User: A valine on one strand of the target is hemmed in by a nanobody's framework phenylalanine and CDR3 leucines. The target is an HTH domain-containing protein from a Planctomycetaceae bacterium.

Its sequence: MRYEQSLAIAKRHSRLVALIRSGKYSSPSLAEALEVSEQTIYRDIEFLKAQGLRIGSVRRAKGWAYQLLNESSRVLSQKRSSPQ

The starting nanobody: DVQLVESGGGLVNPGGSLRLSCAASGRPISKLSMGWFRQAPGKEREFVVAILYSGRIYDAVSLEGRFTISRDNAKNTVYLQINSLRPEDTAVYYCASLVIIPTPDGLLELWINYWGQGTLVTVSS

In silico complex, binder last:
């Protein structure tokens, strides 16, 4: 599957979500912070939206920024292998 | 949009077992990550178990071993098997579609997309 997450991509998505959660970033500043192209940021955001992440925008004094609109929870979890 | 309908709740004796179902519509569950949560009276909703679209499973450390998630993609349905029921398992059980973002140190961030309406499980004391 072309959308499967490798370790590197999973780490970038985790960092991206954390930055978007802060409400301070747009595509250029995300690209700068994560040291990737803006095209990579757009692809990541489209993938996360397809998974159900609700990303909107908010106007701030310095322009607009992304924001997360989903309800969230943080839990301690144990990853298990699927049965095959 | 995705709609989720839980069923299978009821009154059970301690030590019993129960299987809850969550029928999804709107999108194939093979493309979604799905999870189960529960809320006991007067308590916050807590995570139980989830299955990613890839089939990978995450469960709550505190509930290890008694709660098993599975899915049937052909029926577009996710299941929760609860074994060795105890009075403290009494709660409303909710199905959800969600995005799972693993973080360092074993934590998960769970971003809820849709909730079901819940099904009540009561374990007699």
């Amino acid at each position: 599957m072309r959308y499967e997450q490798s370790l590197a991509i999973a780490k970038r998505h985790s960092r991206l979500v954390a930055l978007i959660r802060s409400g301070k970033y747009s595509s250029p500043s995300l690209a700068e912070a994560l040291e990737v192209s803006e095209q990579t940021i757009y692809r990541d955001i489209e993938f996360l939206k397809a998974q159900g992440l609700r990303i909107g925008s908010v106007r701030r004094a310095k322009g607009w920024a992304y924001q997360l609109l989903n309800e969230s929870s943080r839990v301690l979890s144990q990853k298990r292998s699927s049965p095959q | 949009d995705v709609q989720l309908v839980e069923s299978g709740g009821g009154l059970v004796n301690p030590g019993g077992s129960l299987r809850l179902s969550c029928a999804a519509s709107g999108r194939p569950i093979s493309k979604l990550s799905m999870g189960w949560f529960r809320q006991a009276p007067g308590k916050e909703r807590e995570f139980v178990v989830a299955i990613l679209y890839s089939g990978r499973i995450y469960d709550a450390v505190s509930l290890e071993g008694r709660f098993t998630i599975s899915r049937d993609n052909a029926k577009n349905t996710v299941y929760l098997q609860i074994n060795s029921l105890r009075p403290e398992d009494t709660a409303v059980y909710y199905c959800a579609s969600l995005v799972i973002i693993p973080t360092p140190d074993g934590l998960l961030e769970l971003w809820i997309n849709y909730w079901g309406q819940g099904t009540l499980v009561t374990v007699s004391s």

How should I read substitutions in this nanobody?

Model: Every structure and binding effect here is predicted by computer, not measured in a laboratory. Each mutant is compared with the reference, the best design so far. Numbering runs sequentially along each chain, without an antibody scheme.

User: Tyrosine 58, in CDR2, rests against target Ser77 and Lys79. What about tyrosine 58 to glycine?

Model: It ranks lower, with no reliable pose predicted. Glycine removes the ring and loosens the backbone, and either could cost support here.

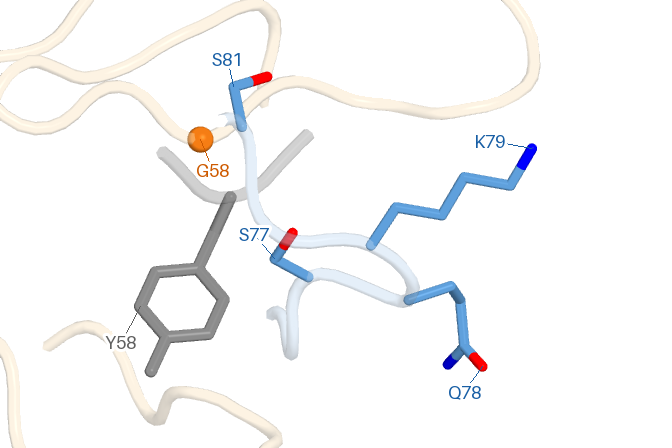
Tyrosine 58 to glycine, with the old side chain gray, the new residue orange and target Ser77, Gln78, Lys79 and Ser81 blue. The close-ups each come from a single predicted structure, whose polar contacts are dashed; some don't hold up in repeat predictions, and the text doesn't count them.

User: And arginine 27 to tyrosine? That CDR1 arginine hydrogen-bonds to the backbone of target Ala50.

Model: The mutant comes out behind in the prediction, its placement uncertain. A rigid ring may be unable to reach that backbone as flexible arginine does.

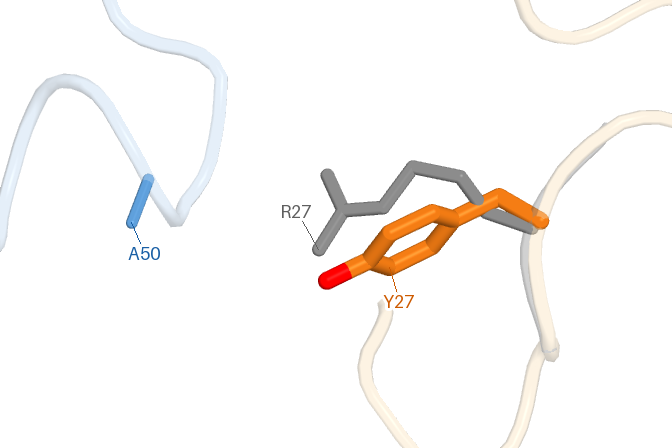
Arginine 27 to tyrosine, overlaid on the earlier pose, near target Ala50.

User: In CDR3, tyrosine 114 only grazes target Arg54. How does tyrosine 114 to aspartate fare?

Model: It ranks lower and lacks a dependable pose. So faint a contact explains little; perhaps the ring supports the nanobody's own loop.

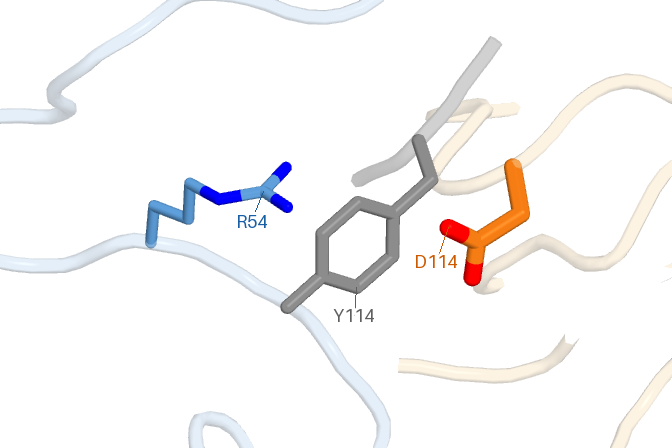
Tyrosine 114 to aspartate, beside target Arg54.

User: Asparagine 113 touches target Gly52 and hydrogen-bonds to Arg54. What does asparagine 113 to aspartate do?

Model: It comes out far ahead in the prediction and becomes the reference. Aspartate keeps the Gly52 contact and holds Arg54 through a backbone hydrogen bond and a salt bridge. Charge pairing plausibly helps in this setting.

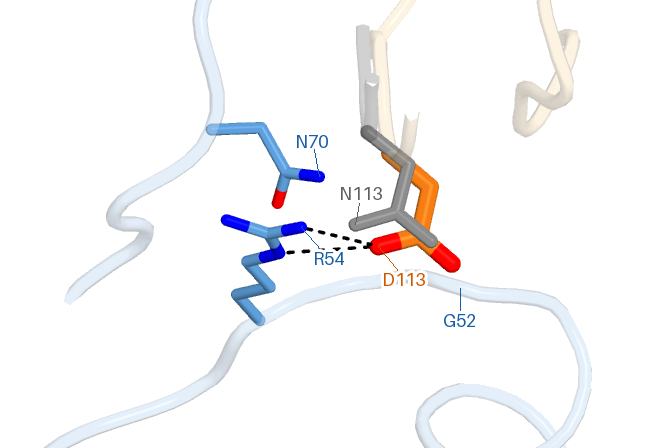
Asparagine 113 to aspartate, with target Gly52, Arg54 and Asn70.

User: Take tyrosine 53 to leucine, proline 102 to glycine and glutamate 109 to alanine together. The tyrosine lies against target Phe47 and Gln51, the proline brushes Ser14, and the glutamate forms salt bridges with Arg21 and Arg74.

Model: This mutant ranks far lower, and no trustworthy pose emerges. Ring packing, loop stiffness and charge pairing are all disturbed, so the blame cannot be assigned.

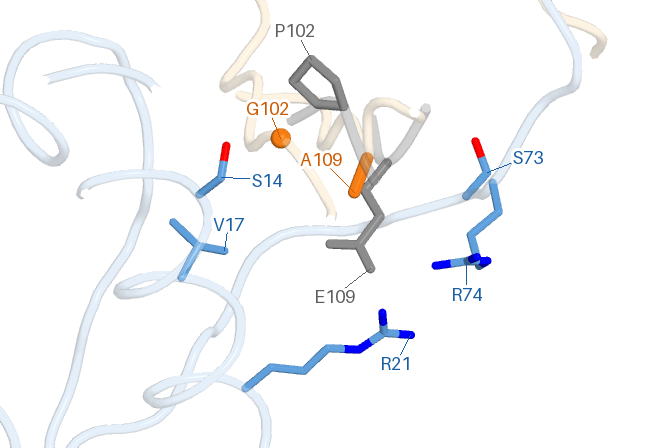
Glutamate 109 to alanine and proline 102 to glycine, overlaid on the earlier pose, with target Ser14, Val17, Arg21, Ser73 and Arg74.

User: What about threonine 103 to leucine, where the CDR3 threonine hardly meets target Arg74?

Model: That ranks higher and is carried forward. Leucine packs against Arg74, and nanobody Gly106 gains a backbone hydrogen bond with target Ser77. The larger nonpolar side chain probably helps seat the loop.

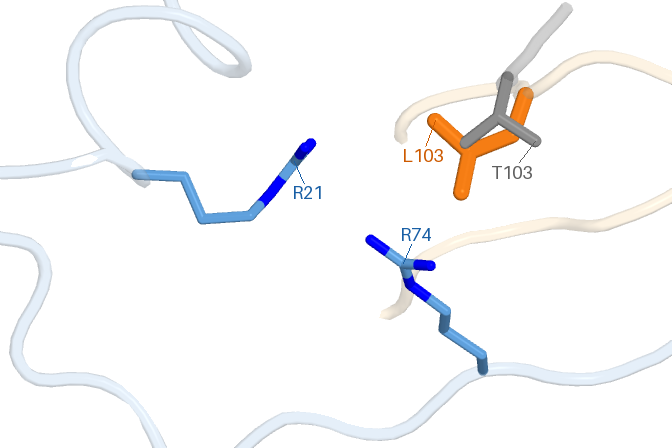
Threonine 103 to leucine, near target Arg21 and Arg74.

User: Isoleucine 112 uses its backbone to bond to target Asn70 and Glu71, and also leans on Glu71. What of isoleucine 112 to glutamine?

Model: The prediction puts it behind. Glutamine keeps those contacts and adds a hydrogen bond to target Ser73, but nanobody Leu108 stops packing on target Val75, and nanobody Trp115 leaves Glu71. The new bond apparently does not repay those losses.

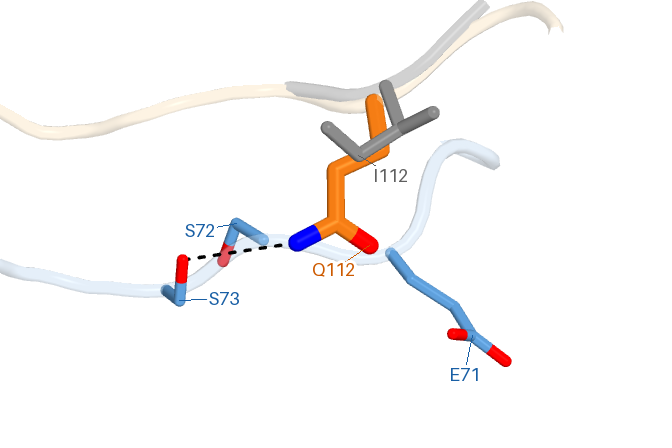
Isoleucine 112 to glutamine, with target Glu71, Ser72 and Ser73.

User: Aspartate 105, in CDR3, just skims target Leu76. How about aspartate 105 to tyrosine?

Model: It ranks far lower. Tyrosine makes no more contact, and nanobody Leu107 slips off Leu76. That hardly explains so large a drop; aspartate may help shape the turn.

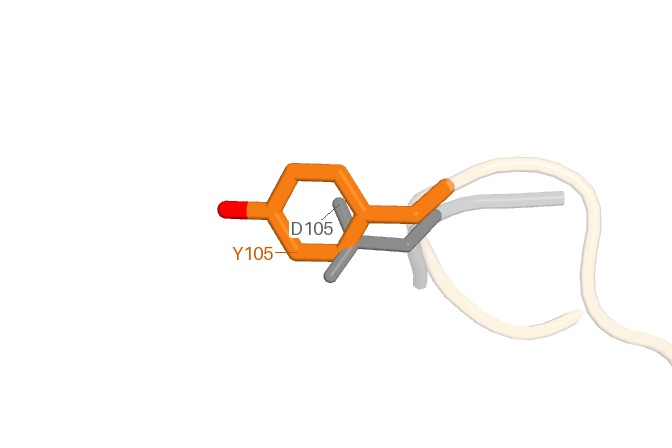
Aspartate 105 to tyrosine, with no target residue close enough to draw.

User: Valine 99, early in CDR3, nestles against target Gln51, Gly52 and Leu53. Suppose it changes, valine 99 to glutamine?

Model: The mutant falls far behind in the prediction, without a settled pose. This spot likely suits a compact nonpolar group better than a longer amide needing hydrogen-bond partners.

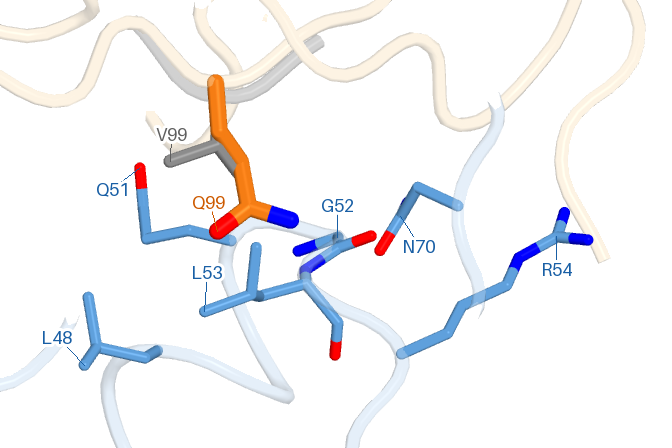
Valine 99 to glutamine, overlaid on the earlier pose, with target Leu48, Gln51, Gly52, Leu53, Arg54 and Asn70.

User: Tyrosine 58 now rests on target Lys79. What happens with tyrosine 58 to leucine?

Model: It ranks far lower, and its position on the target is unresolved. Nonpolar bulk seems insufficient; a flat ring may lie better along the lysine.

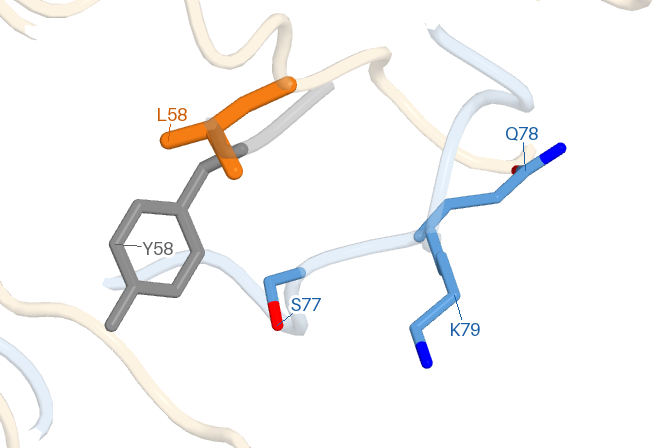
Tyrosine 58 to leucine, beside target Ser77, Gln78 and Lys79.

User: Consider isoleucine 57 to threonine, tryptophan 111 to tyrosine and isoleucine 112 to tyrosine. Isoleucine 57 pairs backbones with target Arg80, the tryptophan covers Arg21, Leu53, Leu68, Asn70 and Ser72, and isoleucine 112 holds Asn70 and Glu71.

Model: Together they come out ahead in the prediction, giving a new reference. Thr57 keeps the backbone pairing. Tyr111 fills much the same patch, adds target Val17 and hydrogen-bonds to Arg21. Tyr112 spreads onto target Ser72 and Ser73, hydrogen-bonding to the latter, although nanobody Trp115 leaves Glu71. The rings may fit better, but this mutant cannot separate the contributions.

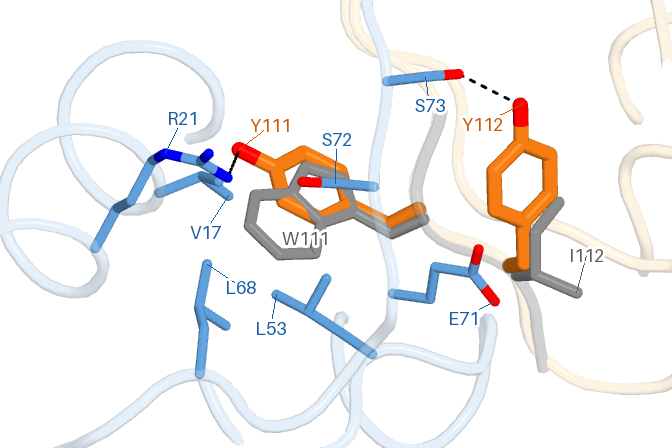
Tryptophan 111 to tyrosine and isoleucine 112 to tyrosine, with target Val17, Arg21, Leu53, Leu68, Glu71, Ser72 and Ser73.

User: Aspartate 113 still touches target Gly52 and forms its salt bridge with Arg54. What about the reversal, aspartate 113 to asparagine?

Model: It ranks higher and takes over as the reference. Asparagine keeps Gly52 and hydrogen-bonds to Arg54. Nanobody Ile101 shifts from target Val17 to Ala10 and His13, and nanobody Asp59 gains a hydrogen bond to target Gln78, while other CDR3 contacts with Arg21 and Arg74 lapse. Since aspartate wins earlier, the preference at 113 probably depends on the surrounding substitutions.

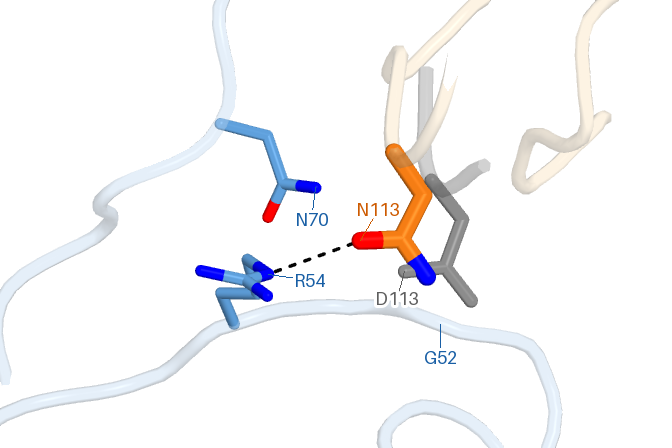
Aspartate 113 to asparagine, with target Gly52, Arg54 and Asn70.

User: And tyrosine 111 to tryptophan? The tyrosine sits against target Val17, Leu53, Leu68, Asn70 and Ser72.

Model: Here the prediction leaves the mutant far behind. Tryptophan keeps those contacts and adds Arg21, but nanobody Leu103 loses its current packing on target Lys11 and Ser14. The bigger ring may push the loop off that helix. At least in this background, tyrosine itself is favored.

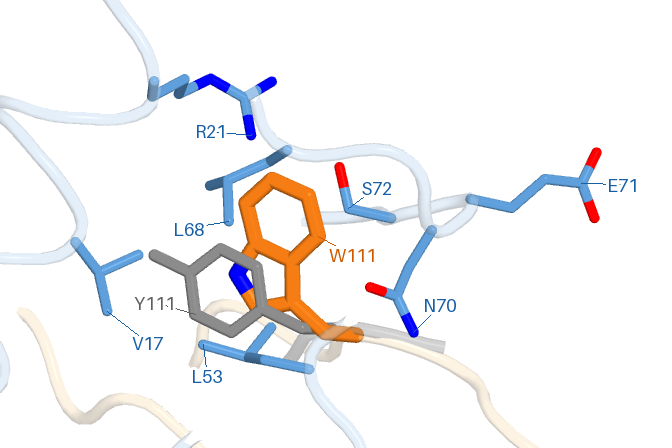
Tyrosine 111 to tryptophan, among target Val17, Arg21, Leu53, Leu68, Asn70, Glu71 and Ser72.

User: Tyrosine 53, in CDR2, lies against target Phe47 and Gln51. How does tyrosine 53 to arginine do?

Model: It ranks far lower. Arginine touches and hydrogen-bonds to Gln51 but loses Phe47, and nanobody Ile101 leaves target Ala10, His13 and Ser14. The contact between aromatic rings likely matters more than the added bond.

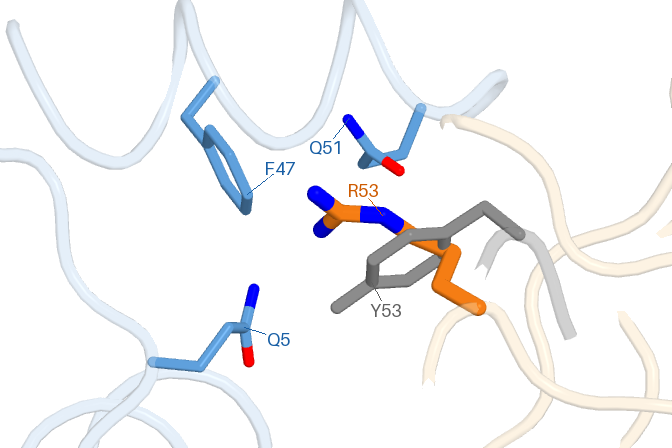
Tyrosine 53 to arginine, with target Gln5, Phe47 and Gln51.

User: What about serine 33 to histidine, proline 102 to isoleucine and tyrosine 112 to arginine? The serine and proline barely reach target Gln51 and Ala10, respectively, while the tyrosine engages Asn70 through Ser73.

Model: The combination comes out far behind in the prediction, with no credible pose. Crowding, a looser loop or the missing ring could each be responsible.

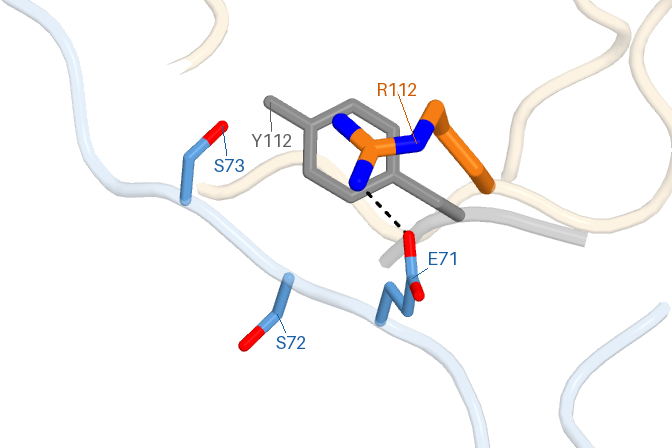
Tyrosine 112 to arginine, beside target Glu71, Ser72 and Ser73.

User: Tyrosine 58 currently touches target Ser77 and Lys79. What does tyrosine 58 to threonine give?

Model: A mutant that ranks lower. Threonine hydrogen-bonds to Ser77 but gives up Lys79, and nanobody Asp59 loses a hydrogen bond to target Gln78. Glycine, leucine and threonine all trail, suggesting that the ring's broad face is what counts.

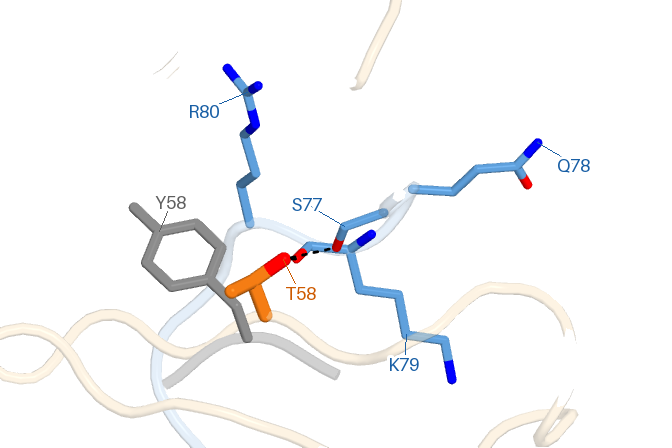
Tyrosine 58 to threonine, with target Ser77, Gln78, Lys79 and Arg80.

User: Leucine 107, in CDR3, presses on target Arg74. And leucine 107 to glycine?

Model: The prediction places it far behind. Glycine only brushes target Val75 and Ser77, while nanobody Leu103 moves from target Lys11 and Ser14 onto Arg74. Leucine 107 probably both covers the arginine and braces the loop.

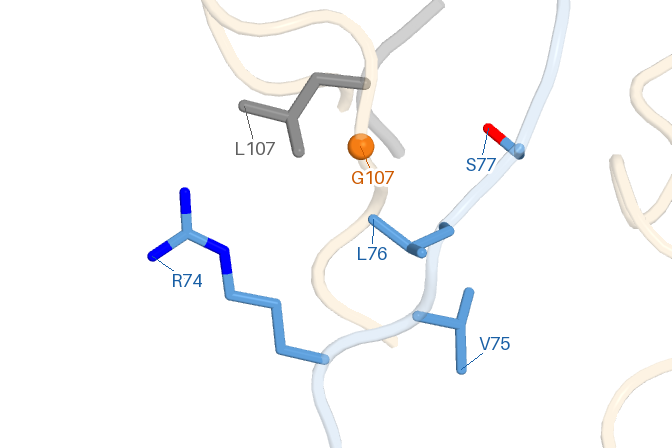
Leucine 107 to glycine, along target Arg74, Val75, Leu76 and Ser77.

User: Which design is best overall, and what does this target want?

Model: The best carries isoleucine 57 to threonine, threonine 103 to leucine, tryptophan 111 to tyrosine and isoleucine 112 to tyrosine, with asparagine restored at 113. It ranks far higher than the start, and its predicted interface is confident.

Its sequence: DVQLVESGGGLVNPGGSLRLSCAASGRPISKLSMGWFRQAPGKEREFVVAILYSGRTYDAVSLEGRFTISRDNAKNTVYLQINSLRPEDTAVYYCASLVIIPLPDGLLELYYNYWGQGTLVTVSS

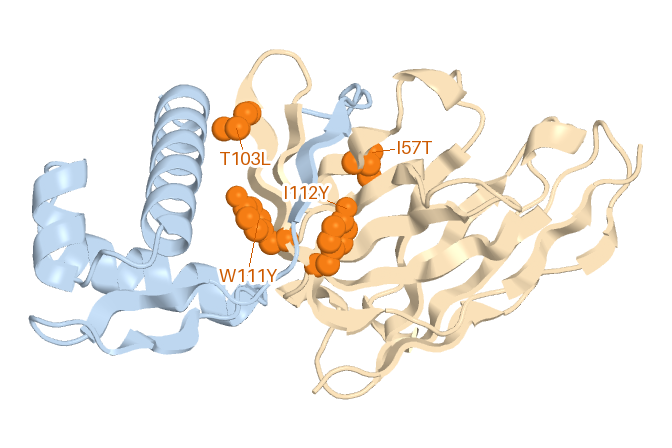
The whole final complex, target pale blue and nanobody pale orange, with side chains that differ from the start as orange spheres.

The predictions favor a binder that pairs its backbone with the target's stretch from Glu71 to Arg80, here through Tyr112, Leu110, Leu108, Gly106, Asp59 and Thr57.

Around that pairing, they favor aromatic rings: Tyr53 on target Phe47, Tyr58 on target Lys79, and Tyr111, rather than tryptophan, on target Val17, Leu53 and Leu68. Nonpolar side chains suit nanobody position 99, compact against target Gly52 and Leu53, position 103, by target Lys11 and Ser14, and position 107, on target Arg74. Position 113 takes a short polar partner for target Arg54, its preferred charge depending on context.

They also favor keeping nanobody Arg27, Asp105 and Tyr114, though the last two scarcely touch the target. What they discourage is trading packing for an extra hydrogen bond, stripping side chains to glycine, or adding bulk that shifts CDR3 off the target's helix.